# A minibinder against an archaeal serine/threonine kinase

The target is a non-specific serine/threonine protein kinase from Archaea.

Target sequence: MRKGRSDKEFTRWSNLILKKGAEADIYLEDFKDIFGFEFFNEKVIIKKRVKKSYRIPAIDDNIREYRTIKEAKIINKAKVSGIYSPALYLVDLKDKKIVMEYVQGLRLKEHLLSNGIDKEIPLEIGRSIGRLHKAGIVHGDLTTSNMILNEGKVYFIDFGLSEDSEEIEKQGIDIHLLRQALESTHYDVSEELFKIILEGYSQIVGEEKKKEILLRIEQIEKRGRYRKRD

Starting binder: MSEERIKKVIDETKEDYPVAYALIILFKELFGDDASEKVKKKFKELLREASEFMDYSEEELIKKVKEMLDELEEIEEE

Here is the predicted structure of the unmutated complex.
């Protein structure tokens, strides 16, 4: 007789919601409570995609499964491409959950707000985004809140909006989102930060690619300004 | 740890991507909570590496997991 995976899932968890999202809930749990190791004090993140009652149940199940697998595969692809990202421990397709490393450290948002510009960190952010794009990954949510500084390394988290693409349009939108995030959160230094990040980006993808991205961003910004009429 | 046992655990967990869950199960079988601090530290490092093997074939996964477990046993014997 063969037991299903649900009989093996977790020794114990508190079901403590760290964040409720439109698509998924985020839980912070102890590794030892999930996997049954008394000595292992590490935390884990559990990202669980929630049912949507407005969908037909079978369709909802398939969408959530597809998105769970896709996110896990993109996190793995980023790791093998040399990008720091959370280690994946378990992908539970029945419950639409990803159990992964809780990356400890200061969010880059907080780091940059507390410190003056240290050229090395923005350069590494730029190089890391270059590695993502060179690997054919569009992150989809490039904010300094989704970046964690851990022992001098920049980790990217939350690949829930990520996709595989080498299209200039999508890469340009990715960089444009970063620019908007810098302007919103780091307003007084945003232009300087963006310039240094682009320098790091071009070290990986080259000046020609950077120029194409910048041209695309200008086109995107022109469309937004015309629609806004401010 | 025998290759037959490793294969069985991988077969039972391969739908759960990545191979880290198989390593977690097998580590608990081999060491329980009695591992040395040196082995515990190495296990943590290996967990971070294990997520890189998501697209490996079953044969590659068995080989890799065996290598990781053998390394942990060598460290414990030191």
């Amino acid at each position: 007789m063969r037991k299903g995976r649900s009989d093996k899932e977790f020794t114990r968890w508190s079901n403590l919601i760290l964040k409720k999202g439109a698509e998924a809930d985020i839980y912070l749990e102890d590794f030892k409570d999930i996997f049954g190791f008394e000595f292992f004090n590490e935390k884990v993140i559990i990202k669980k995609r929630v049912k949507k009652s407005y969908r037909i149940p079978a369709i909802d199940d398939n969408i959530r499964e597809y998105r769970t697998i896709k996110e896990a595969k993109i996190i793995n692809k980023a790791k093998v491409s040399g990008i720091y990202s959370p280690a994946l421990y378990l992908v539970d397709l029945k419950d639409k959950k990803i159990v992964m490393e809780y990356v400890q450290g200061l969010r880059l948002k907080e780091h940059l707000l507390s410190n003056g510009i240290d050229k090395e960190i923005p350069l590494e952010i730029g190089r890391s985004i270059g590695r993502l794009h060179k690997a054919g990954i569009v992150h989809g949510d490039l904010t300094t809140s989704n970046m964690i500084l851990n022992e001098g390394k920049v980790y990217f988290i939350d690949f829930g909006l990520s996709e595989d693409s080498e299209e200039i349009e999508k890469q340009g939108i990715d960089i444009h989102l970063l620019r908007q995030a810098l302007e919103s959160t780091h307003y007084d230094v945003s232009e300087e930060l963006f310039k240094i990040i682009l320098e790091g980006y071009s070290q990986i993808v080259g000046e020609e690619k950077k120029k194409e991205i910048l041209l695309r961003i200008e086109q995107i910004e022109k469309r937004g300004r015309y629609r806004k009429r401010d | 740890m025998s290759e037959e046992r490793i294969k069985k655990v991988i077969d039972e967990t391969k739908e759960d991507y990545p191979v880290a869950y198989a390593l977690i199960i097998l580590f608990k079988e081999l060491f329980g909570d009695d591992a040395s601090e040196k082995v515990k530290k190495k296990f943590k490092e290996l967990l971070r590496e294990a997520s890189e093997f998501m697209d490996y074939s079953e044969e590659e996964l068995i080989k890799k997991v065996k290598e990781m477990l053998d390394e942990l046993e060598e460290i414990e014997e030191e």

All structures and binding outcomes here are a model's predictions about the interface, not measurements.

## The binder's loops and the start of helix 2

The binder mutation D34G ranks higher than the starting design. The loop aspartate has no stable contact with the target, and the glycine only grazes target F39, while binder E52 loses its contact with target K79. These contacts do not explain the gain. Glycine may ease the turn, or it may help to remove a negative charge near target E38. This variant becomes the incumbent, the design on which further mutations are made.

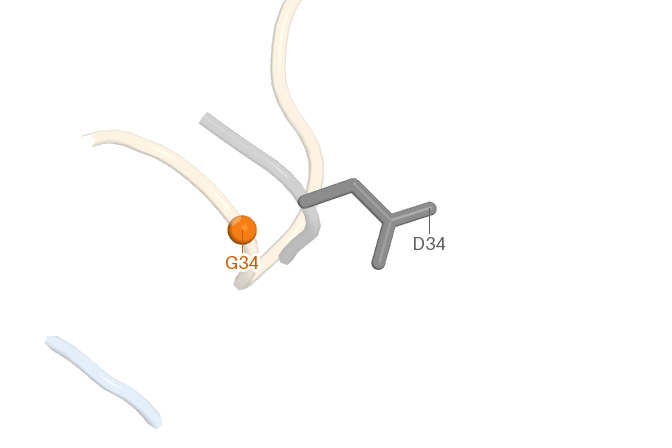
D34G, with no target residue near enough to draw; close-ups show the old side chain in gray, the new one in orange and target residues in blue. Dashes in these pictures mark polar contacts in a single prediction; only those that persist from model to model count as bonds in the text.

Y17M/D33M ranks about level with the incumbent and is not kept. Binder Y17 makes a backbone hydrogen bond with target V91, whereas M17 rests against that residue. Binder D33 lies against target E38 and hydrogen-bonds to its backbone, and M33 gives up both contacts. The two mutations may each be neutral, or their effects may cancel.

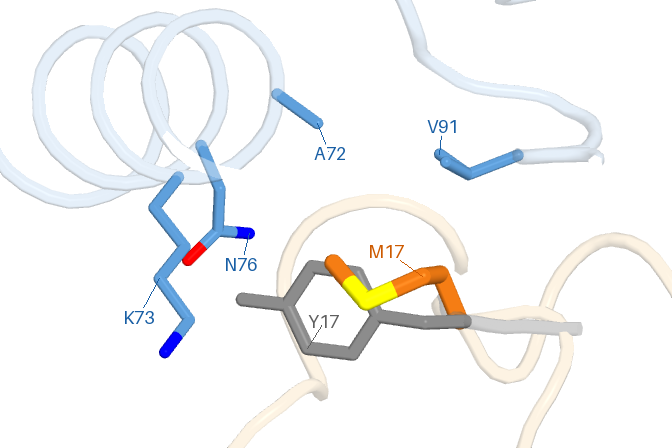
Y17M with target A72, K73, N76 and V91.

Y17L/Y21H is predicted to bind much more tightly. In place of the tyrosine's backbone hydrogen bond, binder L17 nestles against target I69, V91 and L93, and nearby binder V19 gains contacts with target L88, L90 and V91. In helix 2, H21 does what Y21 does, touching target F35 and L90 and sharing a backbone hydrogen bond with target Y89. A branched aliphatic side chain plausibly suits this nonpolar patch better than a bulky phenol, but neither mutation is tested alone, so the credit belongs to the pair. Both join D34G in the new incumbent.

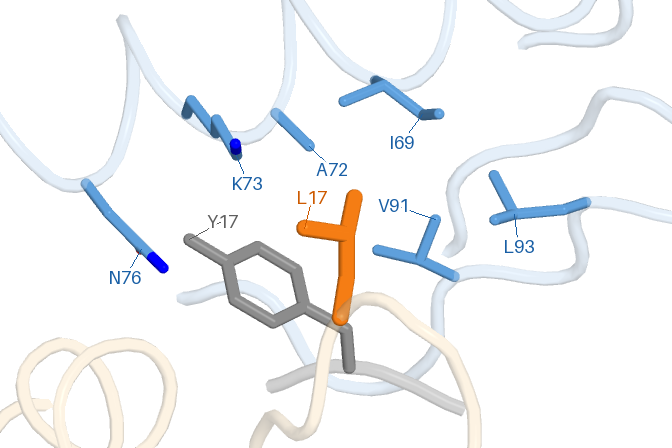
Y17L among target I69, A72, K73, N76, V91 and L93.

## Helix 3 and the target's phenylalanine loop

The calculation strongly disfavors K40Y/M54V, two mutations in helix 3. Binder Y40 lies against target F39 and F40, as the lysine does. Binder M54 spans A72, K73 and N76 on a target helix, whereas the shorter valine meets target N76 and V80. Lost reach at position 54 and lost charge at position 40 are both possible causes.

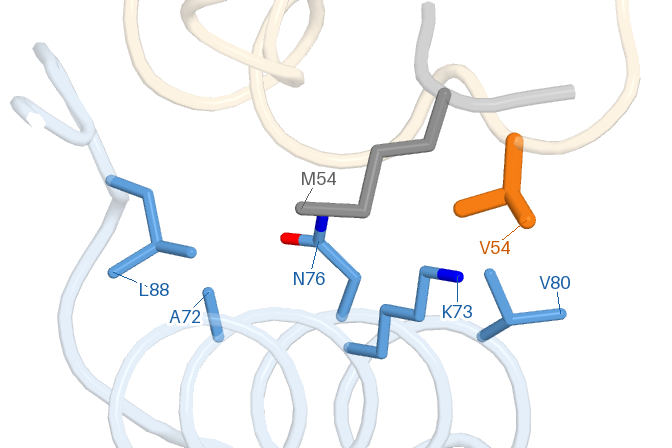
M54V beside target A72, K73, N76, V80 and L88.

K40L/K66L also ranks far lower than the incumbent. Binder L40 keeps the contacts with target F39 and F40, and position 66, in binder helix 4, makes no lasting contact with either side chain. Two positive charges are gone, and elsewhere binder L17 leaves target I69 while binder V19 leaves target L88 and L90.

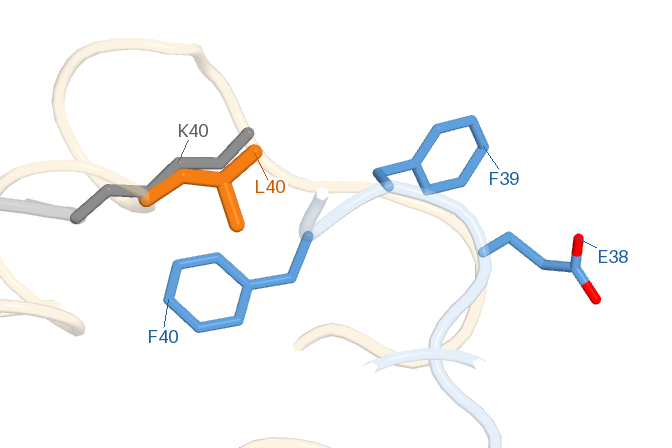
K40L with target E38, F39 and F40.

D16N/K40L is expected to reduce affinity sharply. Binder D16 only brushes target L93, while N16 sits against target L90 and forms a backbone hydrogen bond with target V91. Binder L40 again meets the same two phenylalanines. The new contacts at position 16 come with losses at binder L17 and V19, so the loop exchanges one set of interactions for another.

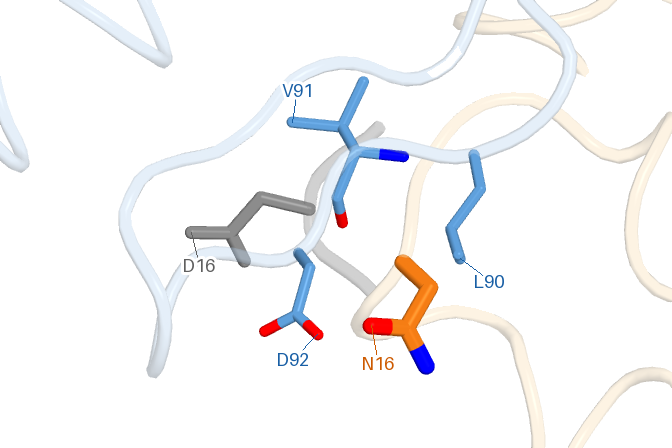
D16N near target L90, V91 and D92, with the old binder laid onto the new pose.

K40L alone is predicted to bind far more weakly, so this mutation could by itself account for the previous two results. Lysine and leucine both touch target F39 and F40, and the local contacts therefore leave the drop unexplained. One inference is that lysine offers more than a greasy surface: its methylenes can lie along the rings while its charged tip complements a target loop that carries E38 and E42. Leucine lacks that charge, as does the tyrosine tried earlier.

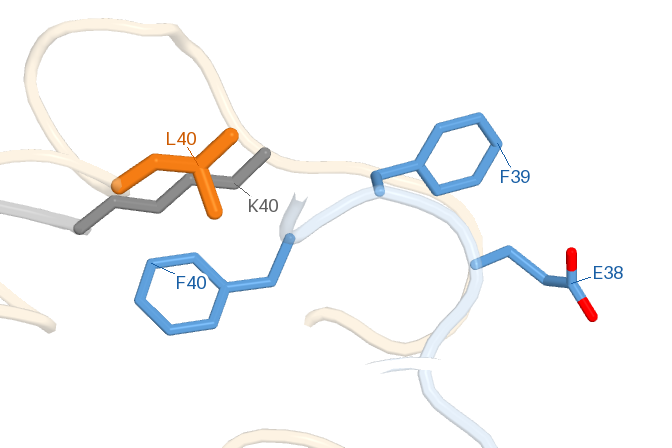
The single mutation K40L beside target E38, F39 and F40.

## Around the target's Y89–V91 strand

P18A ranks lower than the incumbent. The proline in this binder loop has no persistent target contact, while alanine reaches target L88 and L90. However, binder V19 loses those same two partners, and binder L17 loses target V91. Proline restricts the backbone, so it may serve by holding its neighbors in position.

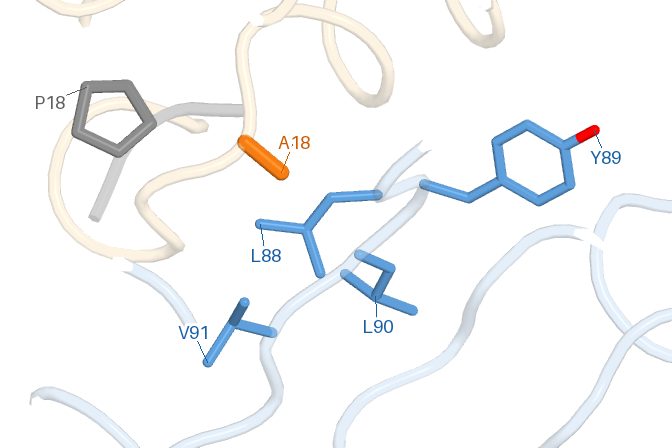
P18A against target L88, Y89, L90 and V91.

A20P/K40L is heavily disfavored by the calculation. In helix 2, binder A20 touches target Y89, and proline keeps that contact while adding target L88. Binder L40 retains the lysine's aromatic partners. Because K40L alone causes a large drop, this variant says little about proline at position 20.

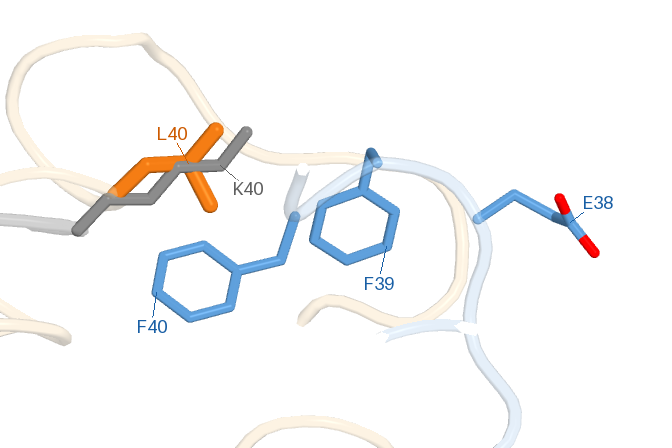
K40L in the A20P/K40L variant, with target E38, F39 and F40.

Weaker binding is predicted for D16N/P18A. Binder N16 trades a glancing contact with target L93 for packing against target L90 and V91 and a backbone hydrogen bond to the latter. Binder A18, unlike the proline, also touches target L90. Meanwhile binder V19 loses target L88, L90 and V91, which suggests that the new contacts displace a more useful arrangement.

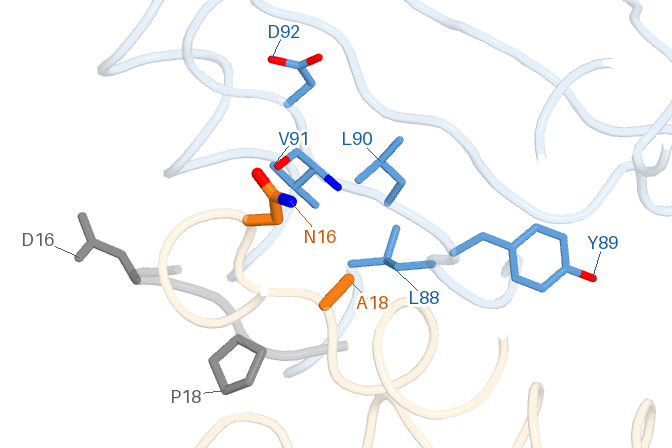
D16N and P18A with target L88, Y89, L90, V91 and D92, the old binder superimposed on the new pose.

I6V/D16N is likewise expected to reduce affinity. Position 6, in binder helix 1, has no regular contact with the target as either isoleucine or valine, so any effect there is presumably indirect. Binder N16 again engages target L90 and the backbone of target V91, and binder V19 again lets go.

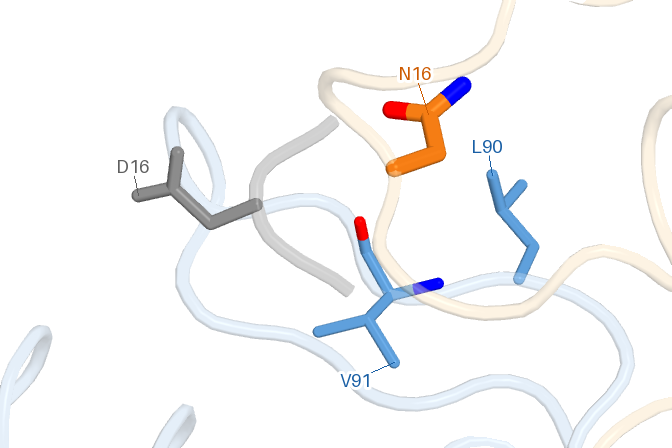
D16N beside target L90 and V91, with the old binder overlaid on the new pose.

## The middle of helix 3 and the binder's loops

E15L/F43I ranks far below the incumbent. Binder loop position 15 only skims target L93, whether it is glutamate or leucine. In helix 3, binder F43 contacts both target F37 and F39, but isoleucine keeps only F39. Removing a ring from this aromatic cluster is a plausible cause, although the variant does not separate the two mutations.

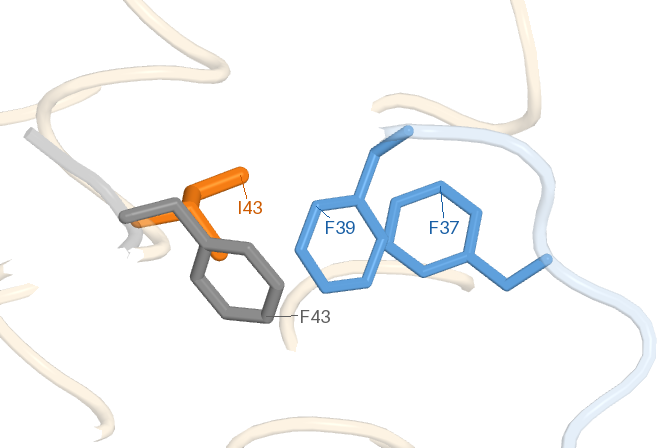
F43I with target F37 and F39.

On its own, D16N is disfavored by the calculation. In place of the aspartate's faint contact with target L93, asparagine gains packing and a backbone hydrogen bond with target V91, while binder V19 loses target L90 and V91. Every variant containing N16 makes this hydrogen bond, and every one ranks lower. An added bond need not help when its neighbors lose their packing.

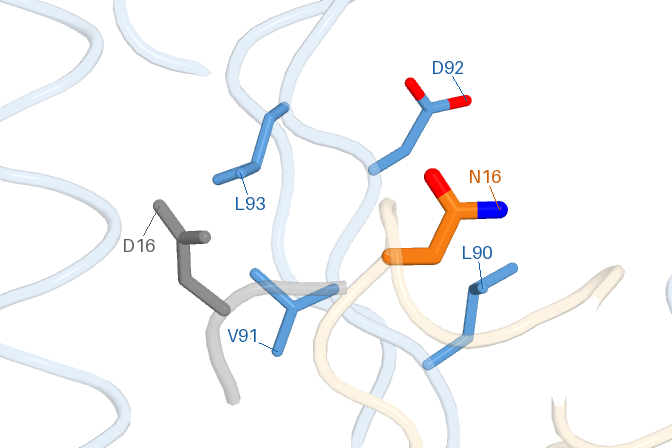
D16N with target L90, V91, D92 and L93, the old binder placed onto the new pose.

K41H/F43L is predicted to bind more weakly. Binder H41 settles against target F40, which the lysine scarcely reaches, and binder L43 keeps both of the phenylalanine's partners, target F37 and F39. Leucine may match those rings less well than another ring does, or the loss of charge at position 41 may matter. The contacts do not decide between these readings.

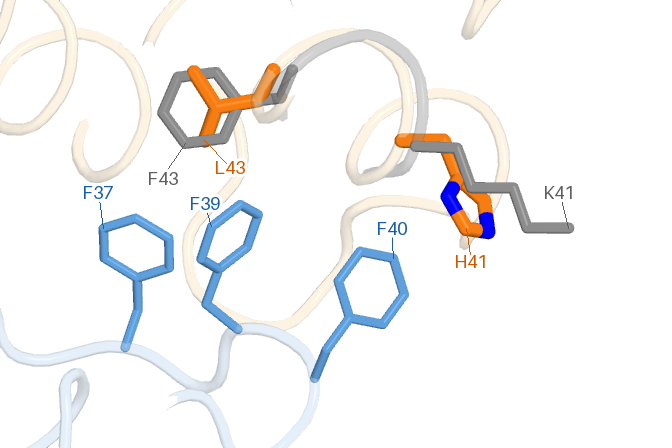
F43L and K41H facing target F37, F39 and F40.

A large loss of affinity is expected for E15Y/G32L. Both binder loop positions stay at the fringe of the interface: the light contact at 15 moves from target L93 to V91, and that at 32 from target F37 to F39. Such small shifts do not account for the result. Glycine may permit a turn that leucine strains, or removing E15 may be costly, as both variants that replace it rank far lower.

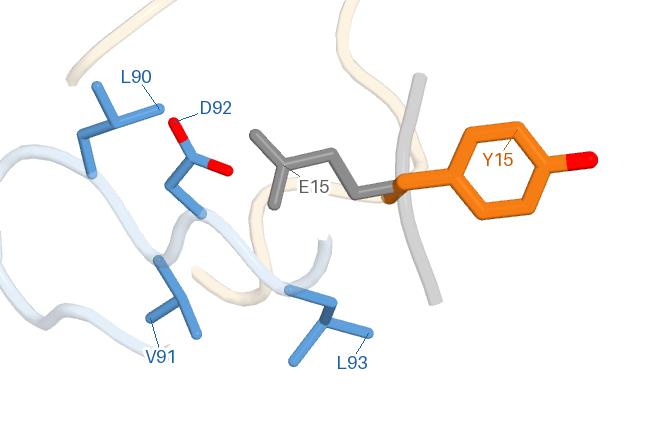
E15Y near target L90, V91, D92 and L93.

F43W/M54K ranks much lower than the incumbent. Tryptophan keeps target F37 and F39 and adds target F31, but lysine gives up the methionine's hold on target A72, K73 and N76 for a contact with target V80. The binder also shifts on the target. The larger ring may crowd the aromatic cluster, or the new positive charge may sit poorly near target K73.

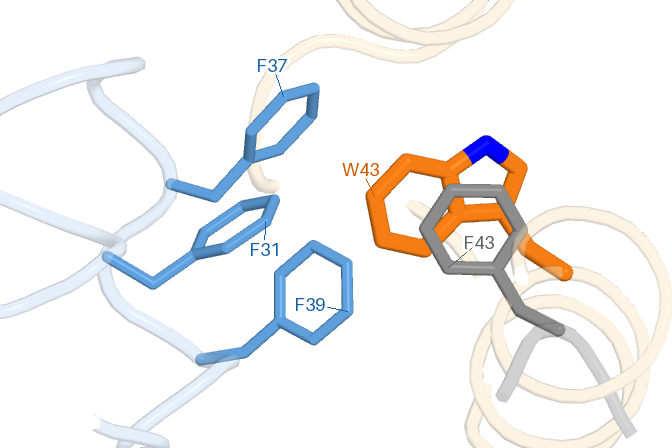
F43W among target F31, F37 and F39.

## The interface as a whole

The best design overall is Y17L/Y21H/D34G. It ranks far higher than the starting binder, and its interface is predicted with confidence.

Final binder: MSEERIKKVIDETKEDLPVAHALIILFKELFGDGASEKVKKKFKELLREASEFMDYSEEELIKKVKEMLDELEEIEEE

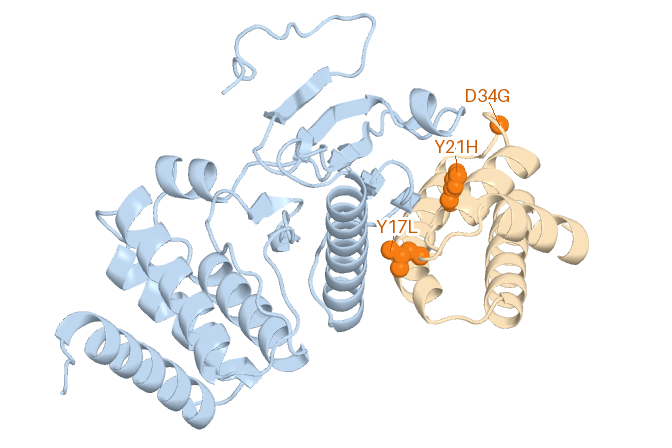
The final complex, with the target in pale blue, the binder in pale orange and the side chains that differ from the start as orange spheres.

The predictions favor a binder that covers two nonpolar patches and reaches an adjoining target helix. At the first patch, target L88–L93 with I69, they favor aliphatic side chains at binder 17 and 19 alongside H21, whose backbone bonds to target Y89. Binder D16 and P18 are preferred to asparagine and alanine despite making little contact. V19 loses contacts in every lower-ranked variant, even those mutated far away, so that loss is a warning sign rather than a demonstrated cause.

At the second patch, target F35, F37, F39 and F40, binder I24, F27, K40, F43 and L47 supply much of the packing. The clearest preference is for lysine over leucine at binder 40, and glycine is preferred to aspartate at binder 34 in the nearby loop. Paired mutations suggest keeping a phenyl ring at binder 43 and a long, uncharged methionine at binder 54 against target A72, K73 and N76. Binder K44 and R48 form modelled salt bridges with target E42 and E101, respectively, though neither is tested by mutation.

The predictions argue against replacing K40 with a plain hydrophobe, resizing F43 or M54, and adding contacts at binder 16 or 18 at the expense of the packing beside them.